# Recognizing a tyrosine-bearing, acidic patch on a Ras-associating domain

A loop tyrosine stands out on the Ras-associating domain of adenylate cyclase from *Mycosarcoma maydis*, offering a ring to pack against and a hydroxyl for hydrogen bonding. A second tyrosine and several acidic residues lie nearby.

Target sequence: RNHFIRVYKTDGTFATLSCSLVSTANEVQTILARKSLTTESAAYRLFVRDKGSERPLGISDKPSQLQRRRLIQAGYTENDGLEDMGRDDLSYLLRFVFRPDSV

Starting minibinder, 94 residues: MSEREKRRALREIVERKKRILERNLPLLFEELPDDPGRGERIEKRFERRLKRVIKRFRREHPGISEEVVERFREEFKDFLKKVVEEFERERRRR

Modelled complex:
Amino acid sequence: RNHFIRVYKTDGTFATLSCSLVSTANEVQTILARKSLTTESAAYRLFVRDKGSERPLGISDKPSQLQRRRLIQAGYTENDGLEDMGRDDLSYLLRFVFRPDSV
Amino acid sequence: MSEREKRRALREIVERKKRILERNLPLLFEELPDDPGRGERIEKRFERRLKRVIKRFRREHPGISEEVVERFREEFKDFLKKVVEEFERERRRR
Repeated sequence: RNHFIRVYKTDGTFATLSCSLVSTANEVQTILARKSLTTESAAYRLFVRDKGSERPLGISDKPSQLQRRRLIQAGYTENDGLEDMGRDDLSYLLRFVFRPDSV
Repeated sequence: MSEREKRRALREIVERKKRILERNLPLLFEELPDDPGRGERIEKRFERRLKRVIKRFRREHPGISEEVVERFREEFKDFLKKVVEEFERERRRR
């Protein structure tokens, strides 16, 4: 089953993707690179930000699973439609960021 | 499932949504820009989420009456407005 995730760029714009719970960060990065109109996508990585702390995802991490776990920790359940919640801004819990690895 | 059981199930969902709102409200206020419209944006966000949850519930339980659904929606909207206003008031007290 597919879940929505929202992925931000450094300029604050975002894309919303639908991917499965087993989709890897590497697969999501490939999709994002293809959707980008003007970016040098080979240098970009997927990060996760959890309020004040941002870390790169490993290539085998599963962004939809991470989001689902965080939603459950916040008290949401299957009855809330966890698969659709990523269409909303969830930055108060976590945010995915697609940006160059260099800081 | 009987109409009474459907109403009980919807009641449980609405009560859970209220608890989730109260648990996460401080995080939401901290995340959003501190301007006069913050409370209203939070209200609209949770209203949209409830609308989606109710739409899903009606698909799974098509016999539930529109009047019952609207009563629960209005109850949540009133609760949401009350809680957001109380939270904003408490932050202003200093």

All structures and outcomes here are computational predictions, and real binding may differ.

That tyrosine, target Y92, initially meets N24, L27, L28 and E31 on the binder's first helix and R49 on its second. Binder I20 rests on the other, target Y76. Each variant is made from, and compared with, the best design so far, and all substitutions are in the binder.

## Variant 1

R23W/L27V/E30I/V53R reduces predicted binding. Beforehand, R23 hydrogen-bonds to the backbone of target A74, while L27 and V53 rest on target Y92 and D80, and E30 grazes target K51. The variant cannot be placed reliably, so its contacts are unknown.

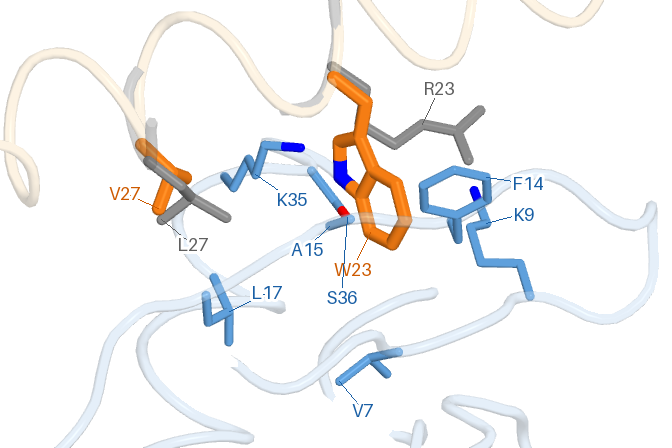
R23W and L27V near target F14 and K35, with the old binder overlaid on the new pose (old side chains gray, new orange, target residues blue). Dashes in these pictures mark polar contacts in a single prediction; the text counts only contacts that most of the models share.

## Variant 2

The predicted effect of I20H/V53N/R56Y is negative. Polar groups replace I20, which covers target G75 and Y76, and V53, while tyrosine lacks the charge for R56's salt bridge to target E83. Any of these could matter, but the new pose is uncertain.

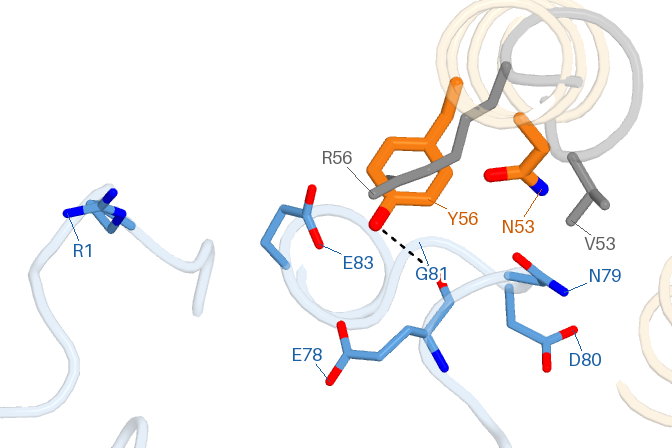
R56Y and V53N near target D80 and E83.

## Variant 3

With R23K/E31D/R49I, predicted binding is essentially unchanged. K23 shifts the backbone hydrogen bond from target A74 to Q73, and the shorter D31 avoids the like charge of target D89. I49 surrenders arginine's hydrogen bonds to both target tyrosines and its salt bridge to target D88. Gains and losses may cancel, and the variant is set aside.

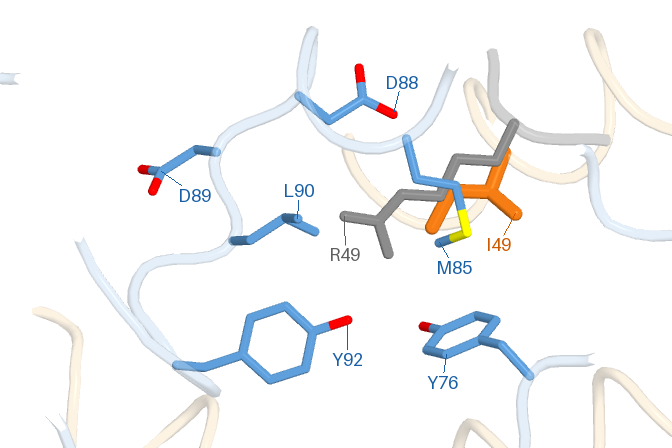
R49I among target Y76, D88 and Y92.

## Variant 4

I20F/L28W/E30W lowers predicted binding. Large aromatics replace I20 and L28, which lie against the target tyrosines, and the peripheral E30. Crowding is plausible, though no dependable pose confirms it.

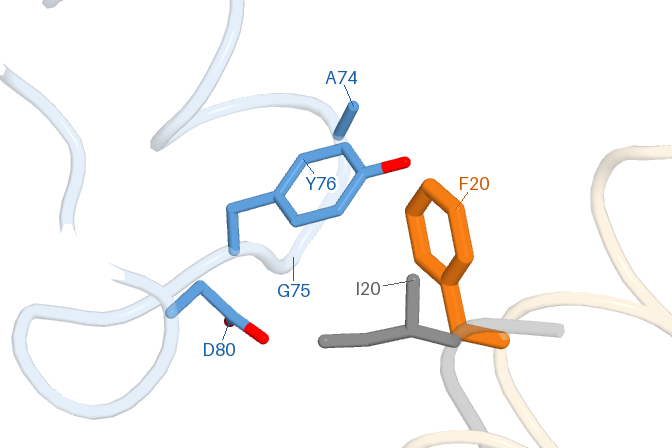
I20F beside target G75 and Y76.

## Variant 5

For I20F/L28I/E31K/R49I, the predicted effect is negative. All four original residues touch a target tyrosine. Lysine at 31 might be expected to suit nearby target D89, but the complex is too uncertain to judge any single substitution.

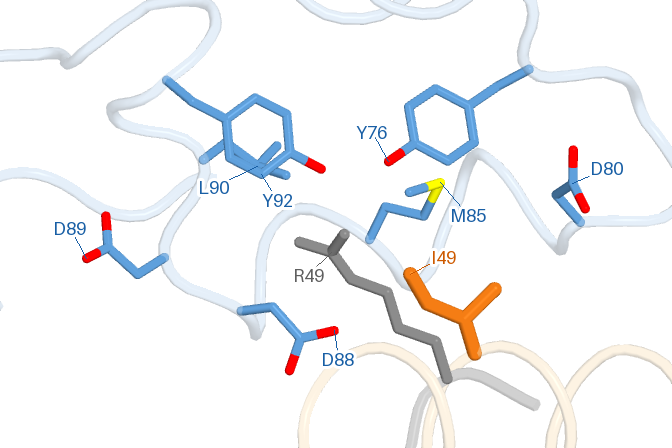
R49I near target Y76, M85 and D88.

## Variant 6

R16N/I20G/R23I/F46Y leaves predicted binding about level and is not kept. It replaces side chains that hydrogen-bond to target T77 and A74, strips away I20's packing surface, and adds a hydroxyl near target Y76. With the new pose unresolved, the contacts do not explain this tolerance.

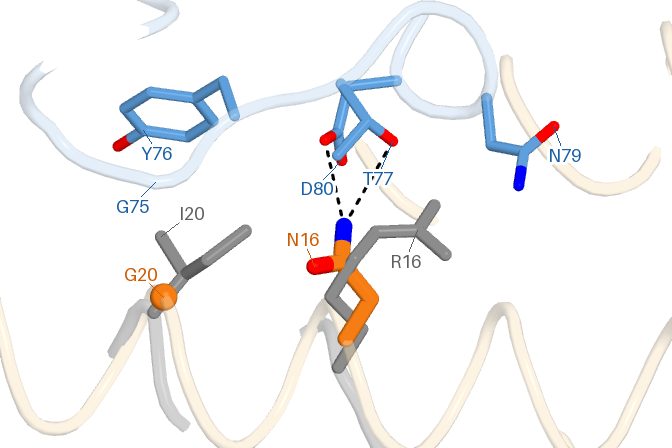
R16N and I20G near target G75, Y76 and T77.

## Variant 7

R23K/L28P/R49I/R73L reduces predicted binding, so the starting design remains in place. Proline replaces a leucine touching target Y92 and could distort the first helix, while R73 has no stable target contact to lose. No reliable pose emerges to settle the cause.

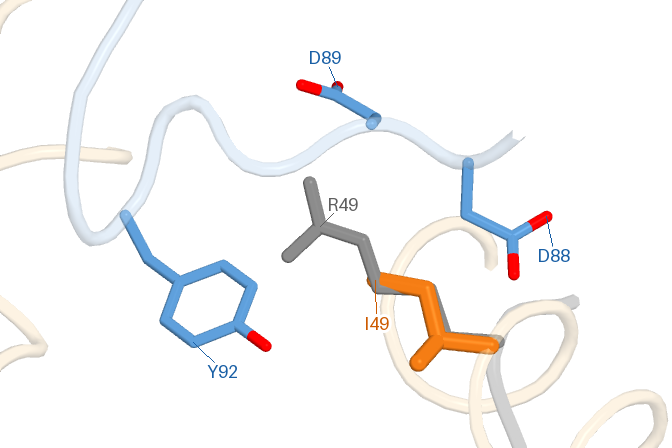
R49I near target D88, D89 and Y92, with the old binder overlaid on the new pose.

## Variant 8

K17H/E31D/R49I greatly improves predicted binding and becomes the best design so far. Where K17 forms a salt bridge with target D80, H17 hydrogen-bonds to it and also lies against target Y76. I49 packs against target D88, and D31 stays on target S91 and Y92. Binder R45 and F46 gain contact with target Y92 as binder L27 loses it.

Variant 3 shares E31D/R49I without benefit, which points toward histidine's combination of ring packing and hydrogen bonding. However, that variant also carries R23K, and H17 may depend on its companions.

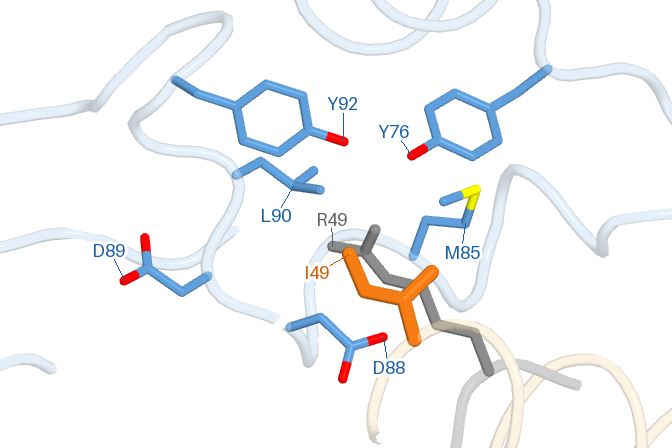
R49I among target Y76, M85, D88 and Y92.

## Variant 9

I20L/D31Q/R52K has a strongly negative predicted effect. Leucine moves the side-chain branch at the contact with target G75 and Y76, glutamine lengthens and neutralizes position 31, and lysine replaces an arginine that spans target D84, R87 and D88. Shape may matter as much as chemical class, although the new arrangement is uncertain.

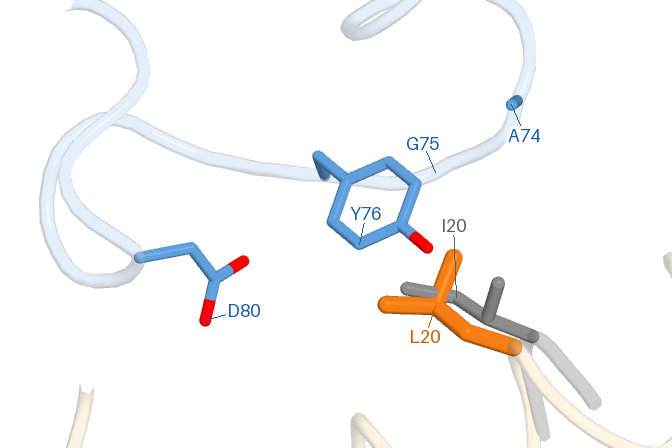
I20L beside target G75 and Y76.

## Variant 10

With R7E/R23K/L28A, predicted binding is improved, and all three are carried forward. R23 has no steady partner by now, whereas K23 hydrogen-bonds to the backbone of target Q73, and binder N24 regains its bond to the backbone of target A74. These bonds plausibly outweigh the packing on target Y92 that the small A28 gives up. Position 7 stays off the interface.

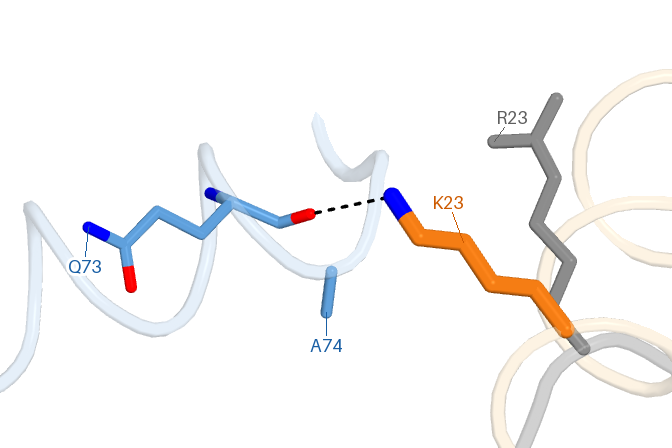
R23K beside target Q73 and A74.

## Variant 11

N24V/L27V/R45Q/R56N sharply reduces predicted binding. V24 touches target Y92 and L93 but cannot donate asparagine's hydrogen bond, and V27 leaves target K51. Q45 trades a salt bridge with target D89 for a backbone hydrogen bond, while N56 loses the bridges to target E83 and D84. Removing two positive charges from opposite an acidic surface probably contributes.

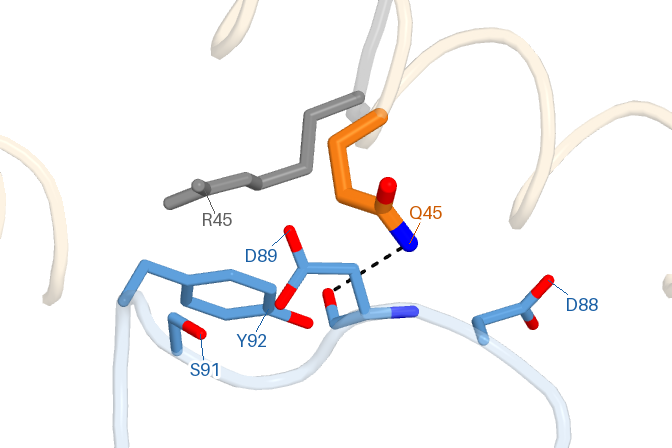
R45Q near target D89 and Y92.

## Variant 12

The predicted effect of H17W/I20M/R52E is strongly negative. W17 and M20 retain their predecessors' contacts, but E52 loses arginine's packing and its salt bridge to target D88, which binder R48 takes up. Charge reversal is the likeliest cause, though the other substitutions may contribute, and binder I49 also parts from target Y76.

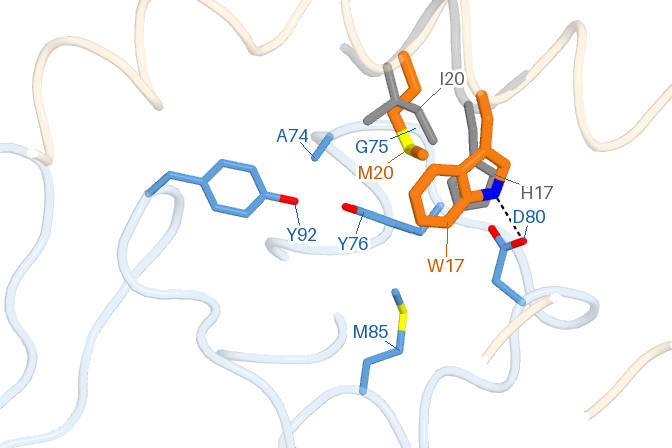
I20M and H17W near target G75, Y76 and D80.

## Variant 13

P26D/L80V/E85R/F87M slightly improves predicted binding and is retained. None of these positions, one in the first helix and three in the third, steadily touches the target before or after. Contacts do not explain the gain, which may arise within the binder's fold.

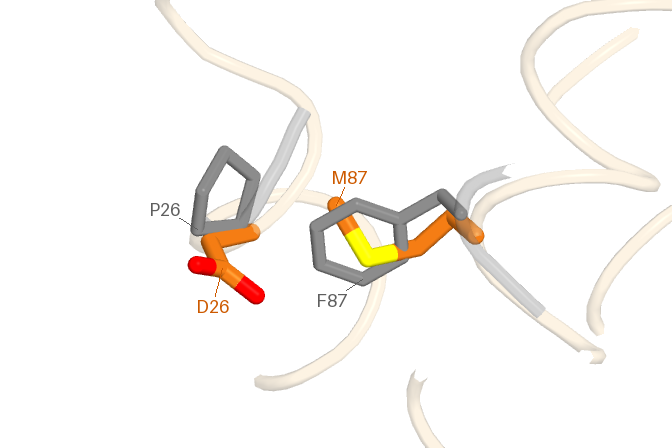
P26D and F87M, with no target residue close enough to draw.

## Variant 14

After I49P/I54V/K82R, predicted binding is much the same, and the variant is not adopted. P49 keeps the contact with target Y76 and exchanges target D88 for M85, suggesting that another compact nonpolar residue can serve here. Positions 54 and 82 remain outside the interface.

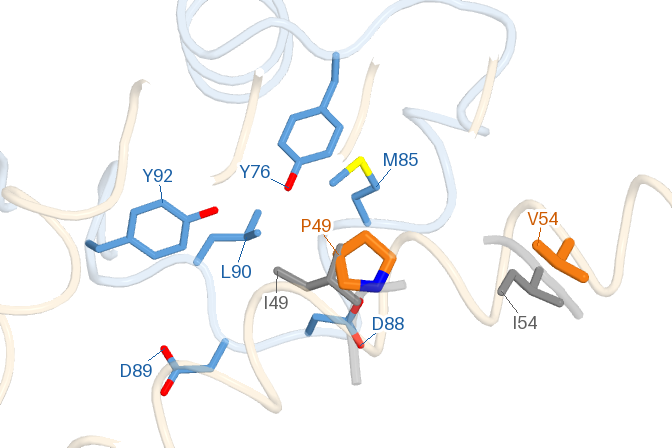
I49P and I54V, with target Y76, M85 and D88.

## Variant 15

H17Q/K23R/D31E/I49R greatly reduces predicted binding. Q17 keeps the hydrogen bond to target D80 but loses the packing on target Y76, and E31 brings its charge near target D89. R23 still bonds to target Q73, and R49 restores a salt bridge to target D88. The result fits a role for the ring at 17, without isolating it.

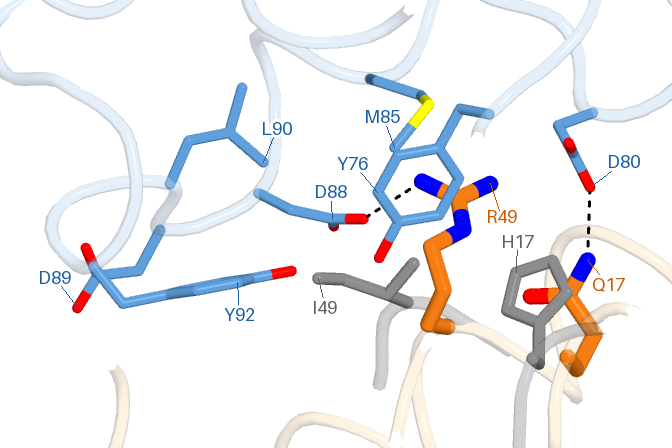
I49R and H17Q near target Y76, D80 and D88.

## What this target wants

The best design overall is variant 13, which also carries the substitutions of variants 8 and 10. Its modelled interface is confident, and predicted binding is greatly improved over the start.

Final sequence: MSEREKERALREIVERHKRILEKNLDLAFEDLPDDPGRGERIEKRFERILKRVIKRFRREHPGISEEVVERFREEFKDFVKKVVREMERERRRR

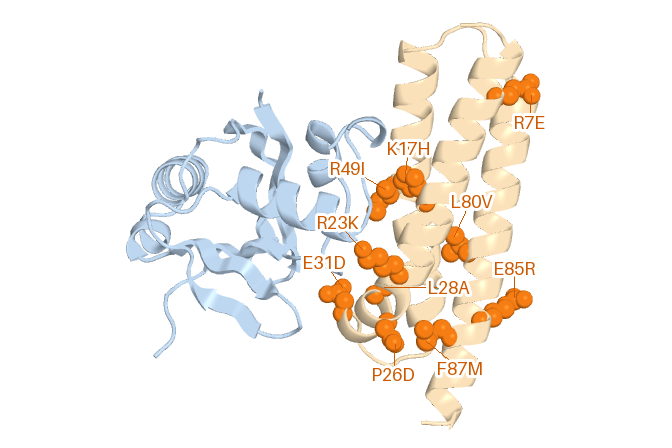
The final complex, with the target pale blue, the binder pale orange and side chains that differ from the start as orange spheres.

On the binder's first helix, the predictions favor histidine at 17 to span target Y76 and D80, isoleucine at 20 over target G75 and Y76, and a short aspartate at 31 against target S91 and Y92. The hydrogen-bond donors R16, K23 and N24 engage target T77, Q73 and A74, respectively.

On the second helix, they favor an aromatic F46 against target Y92, a compact nonpolar residue at 49 against target Y76, and arginines at 45, 52 and 56 to pair with target D89, D88 and E83/D84.

They disfavor combinations that replace those arginines, remove the donor at 24 or the ring at 17, or put an aromatic at 20. Because every substitution is tested alongside others, each positional preference remains an inference.